Biochemist: A methionine sits in a loop amid the helices of this site, on a lysozyme inhibitor LprI family protein from Pseudomonadota. A 65-residue minibinder is set against it.

Target sequence: MKRLLWLLLMASSSSMALDCNNATTTLDMNECAAQEQQVVEARLNEVYRNVMKHLEGNEDHYPEVRAKLLEGQRAWIKFREADCEAQYILHQDGTMRNLVHIGCMQSHAEQRIKSLQAFIGSD

Starting binder: MSEEIMEIIKELTPEALKSKASARKMFLFLNKFENKQRLEGKLSPEDAEKIIEFLRALDRVINSD

The two are predicted to dock like this:
């Protein structure tokens, strides 16, 4: 291994020249978009957990709100998957189709973050 | 409002097609803009079709060698 896995763990996935301010190849553009999408996805998961934790409070209606929010989140995940696959297929003739899919996934997550935050009135 | 932004996009896309650097920036912008407008229910079928055409043209420039 020569710590080949160690070099792969230096995989901030860079070849030594990845600069997301100046990504110029499709491969690098996709990698940079994926990194940004992962950050947004982590934020979505954090927001979801915070809303569910807030709904563990003592209000009598909170258990039913949580149940429906869980149901809604699962439905939203399936909707996003299908919607972004449709966008991917719509752009299948282009070399940038993976970037389209990544951007679609991120935009859905950004919208969902806002919707979830409105449950607890976060400003 | 959406009409004004579409007119700006129509004016800027030909200029963006003149280099790979500008085409990459415009592609990233249009993709995000389209997703936001579509998810908010603000994207007409006509504008959606036009944006797809622009994205394809930008793709060709970005990946031409």
């Amino acid at each position: 291994m020569k710590r080949l896995l160690w070099l792969l763990l230096m995989a901030s996935s860079s070849s030594m020249a990845l600069d997301c301010n100046n990504a110029t190849t499709t491969l690098d553009m996709n990698e940079c978009a994926a990194q940004e999408q992962q950050v947004v996805e982590a934020r979505l998961n954090e927001v979801y957990r915070n809303v569910m934790k807030h709904l563990e409070g003592n209000e009598d209606h909170y258990p039913e709100v949580r149940a429906k929010l869980l149901e809604g989140q699962r439905a939203w995940i399936k909707f996003r998957e299908a919607d972004c696959e449709a966008q991917y297929i719509l752009h299948q003739d282009g070399t940038m189709r993976n970037l389209v899919h990544i951007g679609c996934m991120q935009s859905h997550a950004e919208q969902r973050i806002k919707s979830l935050q409105a449950f607890i009135g976060s400003d | 409002m959406s009409e004004e932004i579409m007119e700006i996009i129509k004016e800027l896309t030909p200029e963006a097609l003149k280099s790979k650097a500008s085409a990459r920036k415009m592609f990233l912008f249009l993709n995000k803009f389209e997703n936001k407008q579509r998810l908010e229910g603000k994207l007409s079928p006509e504008d959606a079709e036009k944006i797809i055409e622009f994205l394809r043209a930008l793709d060709r420039v970005i990946n031409s060698d």

Structural biologist: That is the target's Met96, and the binder's Phe27, Asp59 and Ile62 gather around it. The binder meets the site with its second and third helices. Every structure and outcome here is computed rather than measured.

Biochemist: The first trial makes Ile52Asn and Asn63Leu in helix 3. What happens?

Structural biologist: Ile52 rests against target Leu90, while Asn63 hydrogen-bonds to target Thr26 and Thr95. The pair is expected to reduce affinity, so the start remains the parent sequence, our best so far. Asn52 only grazes the target, and Leu63 touches Thr95 without hydrogen bonding. Each swap plausibly mismatches the polarity of its surroundings.

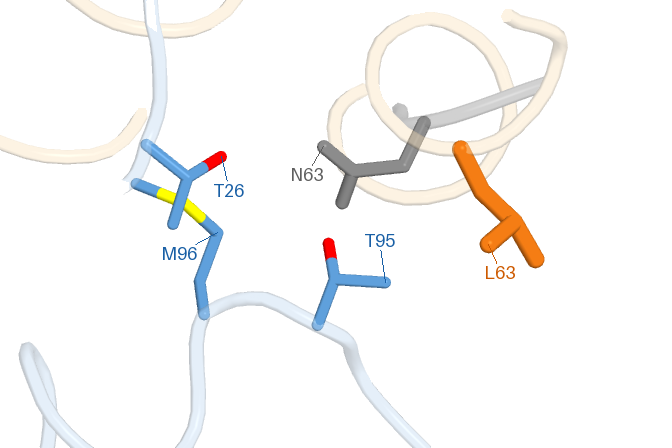
Asn63Leu near target Thr26, Thr95 and Met96, with the old side chain gray, the new one orange and target residues blue. These views use one predicted model apiece and draw its polar contacts as dashes; the text counts only contacts that most of the models share.

Biochemist: What about Ser22Gly with Leu28Ala, in helix 2?

Structural biologist: Ser22 has no lasting target contact, but Leu28 lies against target Met29 and Leu99. This variant is far less likely to bind, by the model, and has no reliable placement. Alanine may leave that hydrophobic patch uncovered, and glycine may loosen the helix.

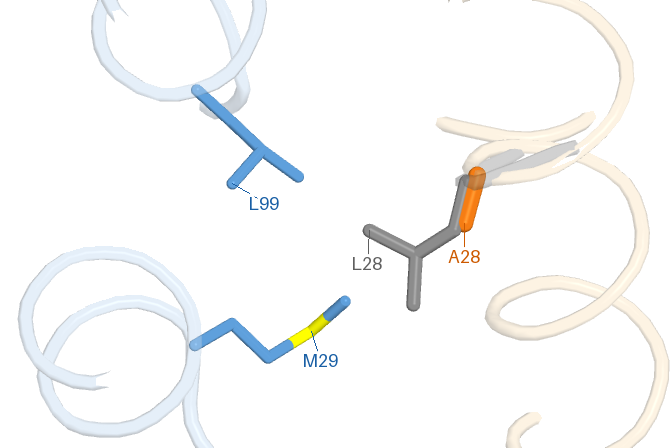
Leu28Ala, overlaid on the parent's pose, with target Met29 and Leu99.

Biochemist: And Pro14Glu with Arg56Lys?

Structural biologist: Pro14, in helix 1, makes no steady contact, and Arg56 hydrogen-bonds to the backbone of target Leu90. The variant outperforms in silico and becomes the parent sequence. Glu14 stays off the target and Lys56 just brushes Leu90, so contacts don't explain the gain. Removing a proline might steady the helix.

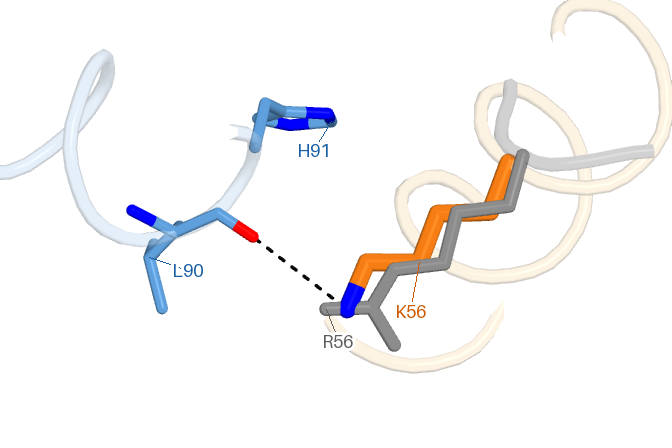
Arg56Lys beside target Leu90 and His91.

Biochemist: How do Leu28Tyr and Leu39Val fare?

Structural biologist: Leu28 covers target Met29 and Leu99. Leu39, further along helix 2, meets target Ser107 and His108, with a backbone hydrogen bond to Gln111. These mutations are predicted to diminish binding. Tyr28 adds a hydrogen bond to target Glu36, but Val39 lacks the bond to Gln111, and binder Lys32 loses its salt bridge with target Glu110. The helix may sit differently.

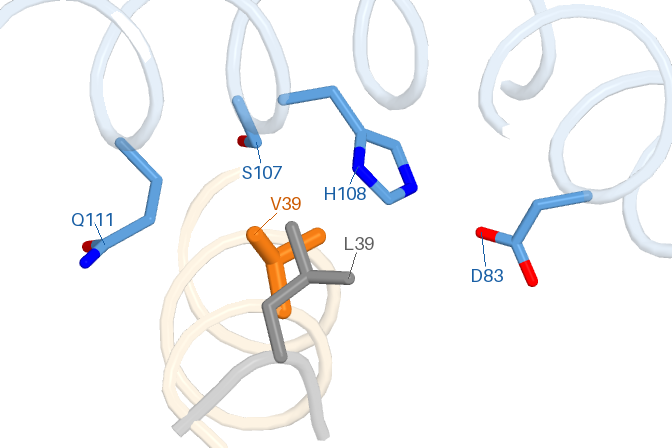
Leu39Val among target Asp83, Ser107, His108 and Gln111.

Biochemist: Suppose we combine Phe27Ile, Asn35Val and Leu39Gln.

Structural biologist: Phe27 touches target Met96 and Val100, Asn35 touches target Cys104 and Ser107, and Leu39 lies by target Ser107 and His108. The combination underperforms badly in silico. No trustworthy complex emerges, perhaps because helix 2 is disturbed all along its binding face.

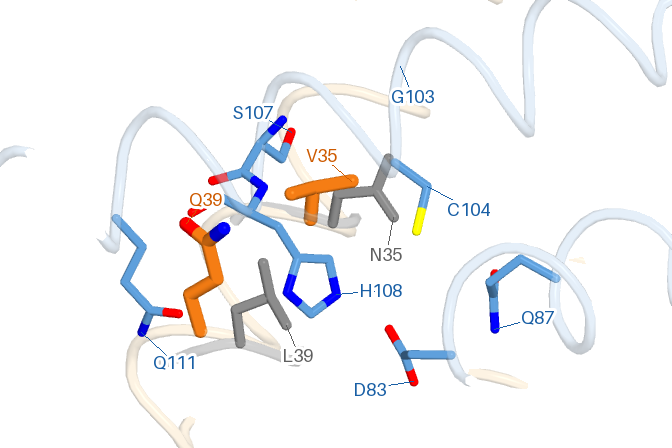
Asn35Val and Leu39Gln, overlaid on the parent's pose, near target Gln87, Cys104, Ser107, His108 and Gln111.

Biochemist: What of Leu28Arg, Asn35Val and Leu39Tyr?

Structural biologist: The old residues cover target Met29 and Leu99, Cys104 and Ser107, and Ser107 and His108, respectively. The trio is expected to reduce affinity sharply. Yet Arg28 forms a salt bridge with target Glu36, Val35 keeps its neighbors, and Tyr39 hydrogen-bonds to target Trp76 and His108. The bridge from binder Lys32 to target Glu110 disappears. New polar bonds may not repay the cost of stripping water from those groups.

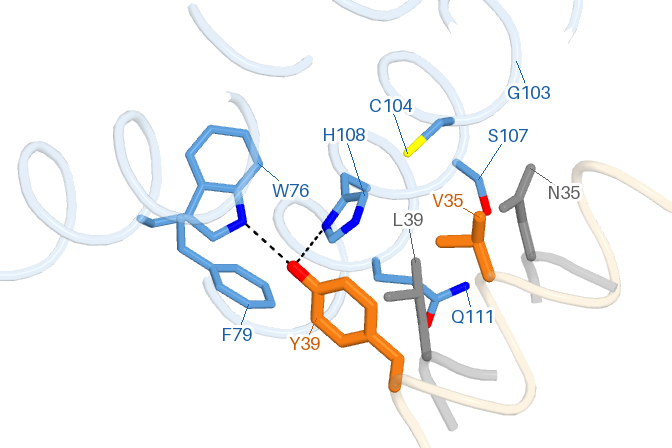
Leu39Tyr and Asn35Val near target Trp76, Cys104, Ser107, His108 and Gln111.

Biochemist: Does Asp59Gln alone change anything?

Structural biologist: Asp59, in helix 3, hydrogen-bonds to the backbone of target Thr95 and Met96, and to the Thr95 side chain. The mutant is less likely to bind, by the model. Gln59 keeps the Met96 bond but loses those to Thr95. A short carboxylate probably fits this loop better than a longer, neutral amide.

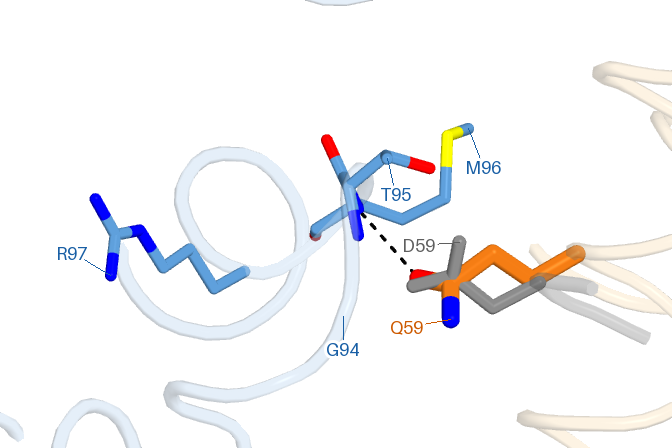
Asp59Gln against target Gly94, Thr95, Met96 and Arg97.

Biochemist: Then Leu28Lys with Glu40Gln?

Structural biologist: Leu28 sits on target Met29 and Leu99, whereas Glu40 only skims target Gln111. The prediction is for greatly diminished binding, with no dependable pose. A charge on that hydrophobic patch is a plausible cause, though this trial cannot separate the mutations.

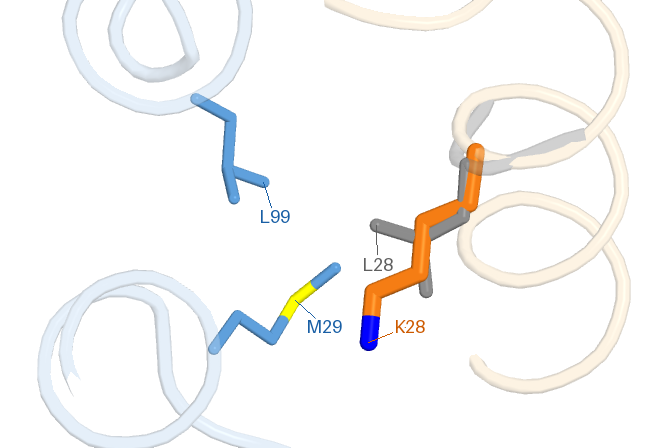
Leu28Lys, overlaid on the parent's pose, with target Met29 and Leu99.

Biochemist: Where do Leu28Ile, Lys32Asn and Asn35Gln lead?

Structural biologist: Leu28 has that same patch, Lys32 forms salt bridges with target Glu36 and Glu110, and Asn35 touches target Cys104 and Ser107. The set underperforms in silico. Ile28 loses Leu99, and Asn32 loses the bridges. Gln35 hydrogen-bonds to target Gln87 and binder Lys36 picks up Glu110, but apparently that doesn't compensate.

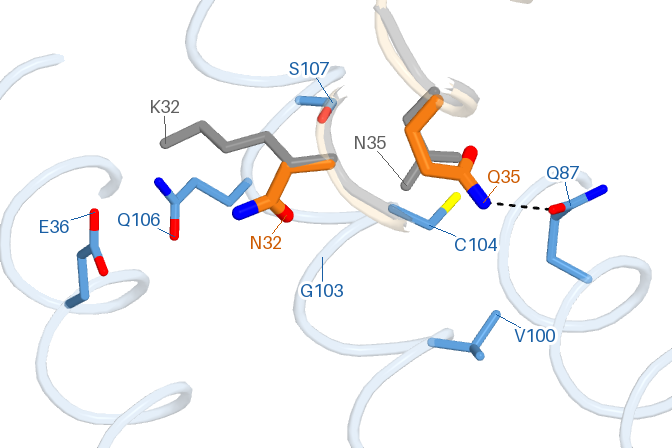
Asn35Gln and Lys32Asn near target Glu36, Gln87, Gly103, Cys104 and Ser107.

Biochemist: What does Arg24Ile do by itself?

Structural biologist: Binder Arg24, early in helix 2, lies against target Thr24 and Met29 and hydrogen-bonds to that threonine's backbone. The mutation is predicted to boost binding and joins the parent sequence. Ile24 gives up the bond but keeps both neighbors. Binder Lys20 now meets target Thr24, and binder Lys25 bonds to the backbone of target Asn21. A compact hydrophobic group probably suits the methionine better than a flexible, charged one.

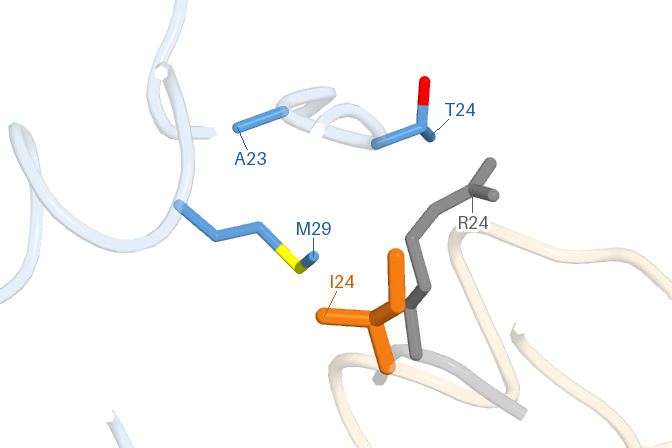
Arg24Ile beside target Ala23, Thr24 and Met29.

Biochemist: And reversing a charge with Glu34Lys?

Structural biologist: Glu34, midway along helix 2, hardly reaches target Gln87. Lysine there is expected to reduce affinity. It does hydrogen-bond to Gln87, but binder Asn31 loses target Val100, and binder Lys56 loses a bond to target Leu90 that it makes in the current parent. The new bond may be too exposed to offset that.

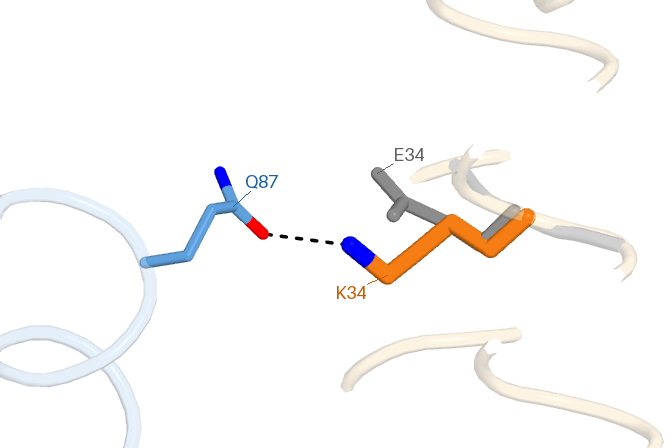
Glu34Lys with target Gln87.

Biochemist: How about Arg38His?

Structural biologist: Arg38, in helix 2, forms a salt bridge with target Asp83 and leans on Gln87. The histidine variant is much less likely to bind, by the model. His38 still hydrogen-bonds to Asp83, but the bridge and the Gln87 contact are gone. Being shorter and mostly neutral, histidine presumably cannot supply arginine's reach and charge.

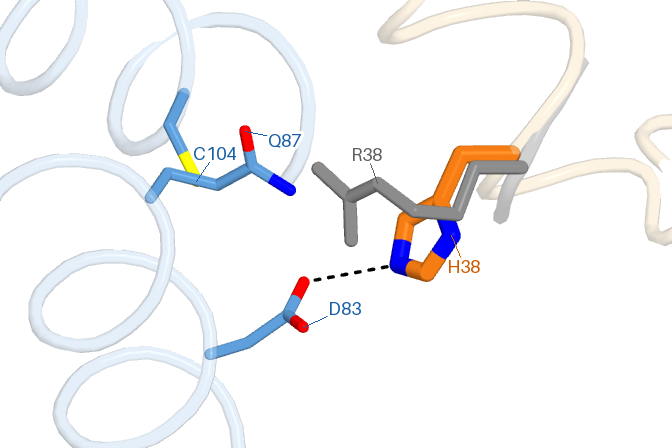
Arg38His near target Asp83, Gln87 and Cys104.

Biochemist: What comes of Ile24Val, Lys25Arg and Leu39Met?

Structural biologist: Ile24 touches target Thr24 and Met29, Lys25 bonds to the backbone of target Asn21, and Leu39 meets target Ser107, His108 and Gln111. Together the mutations underperform in silico. Arg25 adds a hydrogen bond to target Asn22, but Val24 loses Thr24 and Met39 loses the Gln111 bond. Even conservative swaps seem able to loosen the fit.

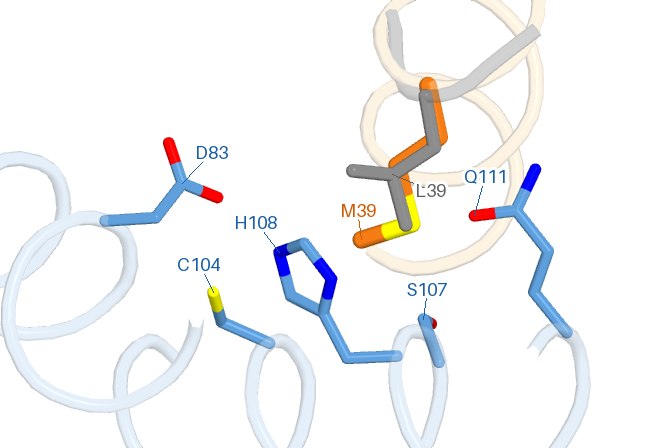
Leu39Met among target Asp83, Cys104, Ser107, His108 and Gln111.

Biochemist: And Lys25Ile with Glu34Gln?

Structural biologist: Lys25 has its bond to target Asn21, and Glu34 is only just in touch with target Gln87. This pair is predicted to diminish binding severely, and no convincing pose is found. Isoleucine's side chain cannot hydrogen-bond, but such modest contacts hardly explain so large a drop.

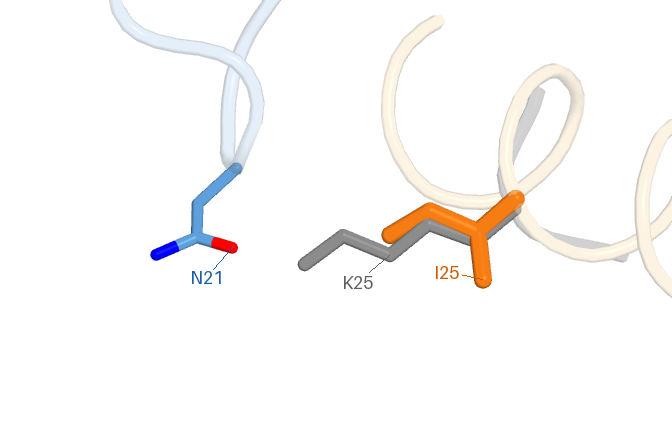
Lys25Ile, overlaid on the parent's pose, with target Asn21.

Biochemist: What if helix 3 carries Ile52Tyr?

Structural biologist: In this parent, Ile52 only brushes target Leu90 and His91. Affinity is expected to stay about level, so the parent stands. Tyr52 settles against both and hydrogen-bonds to the Leu90 backbone. However, binder Lys56 loses its bond there, and binder Asn63 its bond to target Thr95, so gains and losses may cancel.

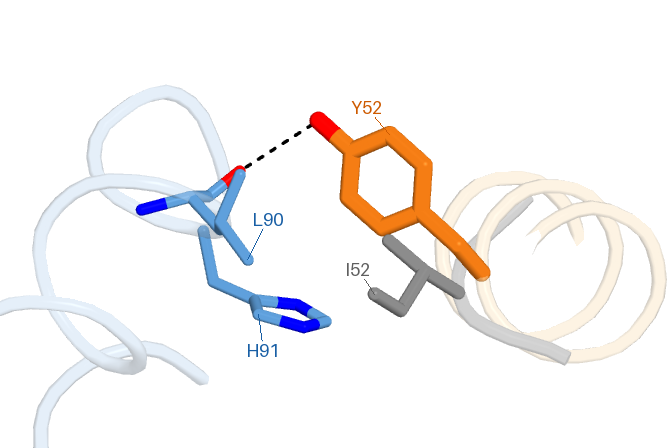
Ile52Tyr beside target Leu90 and His91.

Biochemist: How do Asn31Leu, Glu34Tyr and Ile52Val do together?

Structural biologist: Asn31, in helix 2, rests on target Val100. Glu34 grazes target Gln87, and Ile52 grazes target Leu90 and His91. The variant is more likely to bind, by the model, and all three mutations enter the parent sequence. Leu31 gives Val100 a hydrophobic partner, Tyr34 both lies against Gln87 and hydrogen-bonds to it, and Val52 stays marginal. Better-matched surfaces could outweigh lost contacts at binder Lys25, Phe27 and Leu28, though no single mutation can be credited.

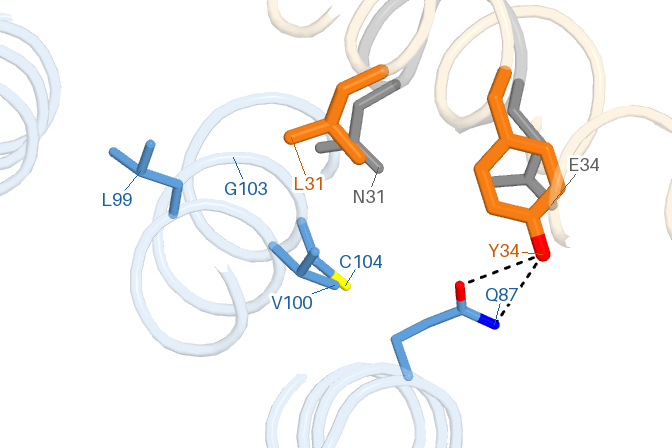
Asn31Leu and Glu34Tyr near target Gln87, Leu99, Val100, Gly103 and Cys104.

Biochemist: What about Glu40Gln on its own?

Structural biologist: Glu40 makes only glancing contact with target Gln111. The mutant performs about the same in silico and is not kept. Gln40 has no persistent contact, so this charge seems dispensable. That points toward Leu28Lys as the trouble in their earlier pairing, although the parent has since changed.

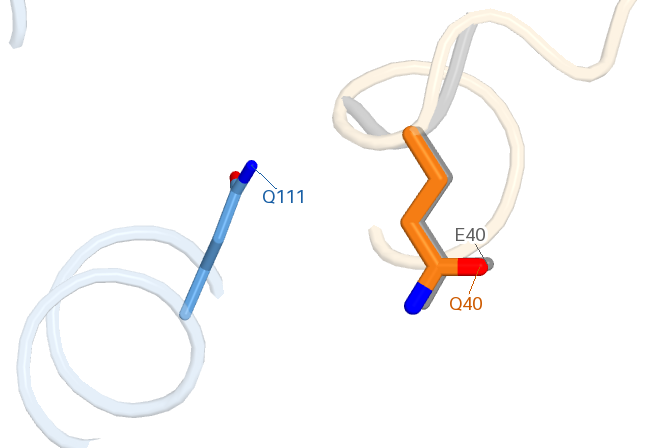
Glu40Gln with target Gln111.

Biochemist: And the aromatic substitutions Leu31Tyr, Arg38Phe and Leu55Phe?

Structural biologist: Leu31 touches target Val100, Arg38 pairs with target Asp83, and Leu55, in helix 3, rests on target His91. A large reduction in affinity is expected. Tyr31 hydrogen-bonds to target Gln87, while binder Tyr34 loses hold of it. Phe38 makes no stable contact, and Phe55 scarcely meets His91. Losing the salt bridge probably contributes, as with Arg38His.

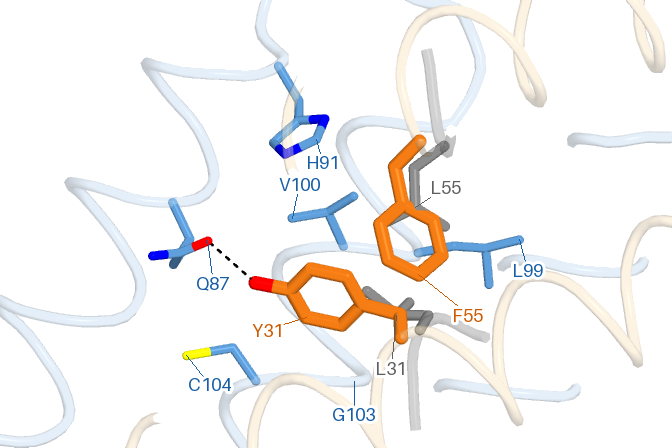
Leu31Tyr and Leu55Phe near target Gln87, His91, Val100, Gly103 and Cys104.

Biochemist: Which design comes out best overall?

Structural biologist: The one carrying Pro14Glu, Arg24Ile, Asn31Leu, Glu34Tyr, Ile52Val and Arg56Lys. It far outperforms the start in silico, and its interface is predicted with confidence.

Final binder: MSEEIMEIIKELTEEALKSKASAIKMFLFLLKFYNKQRLEGKLSPEDAEKIVEFLKALDRVINSD

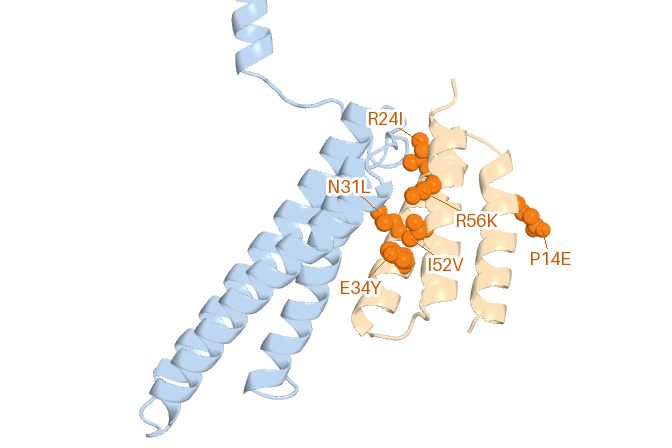
The whole final complex, with the target pale blue, the binder pale orange and side chains that differ from the start as orange spheres.

Biochemist: So what does this target want from a binder?

Structural biologist: The predictions favor a long, positive side chain at binder position 38 for target Asp83, a short carboxylate at 59 for the backbone of target Thr95 and Met96, and a compact hydrophobic residue at 24 for target Met29. Single mutations support each of those.

Less directly, they favor Leu31 against target Val100, Tyr34 along target Gln87, and Lys32 opposite target Glu110. Binder Phe27 and Ile62 cover target Met96, Leu55 covers target His91, and Asn63 meets target Thr95. Binder positions 40 and 52 look more tolerant.

They argue against removing the charge at binder position 38, putting glutamine at 59 or putting lysine at 34. Every variant replacing binder Leu28, Asn35 or Leu39 also underperforms, though always with other mutations present. Finally, avoid chasing extra hydrogen bonds at the expense of existing contacts, since several variants gain them and are still predicted to bind less well.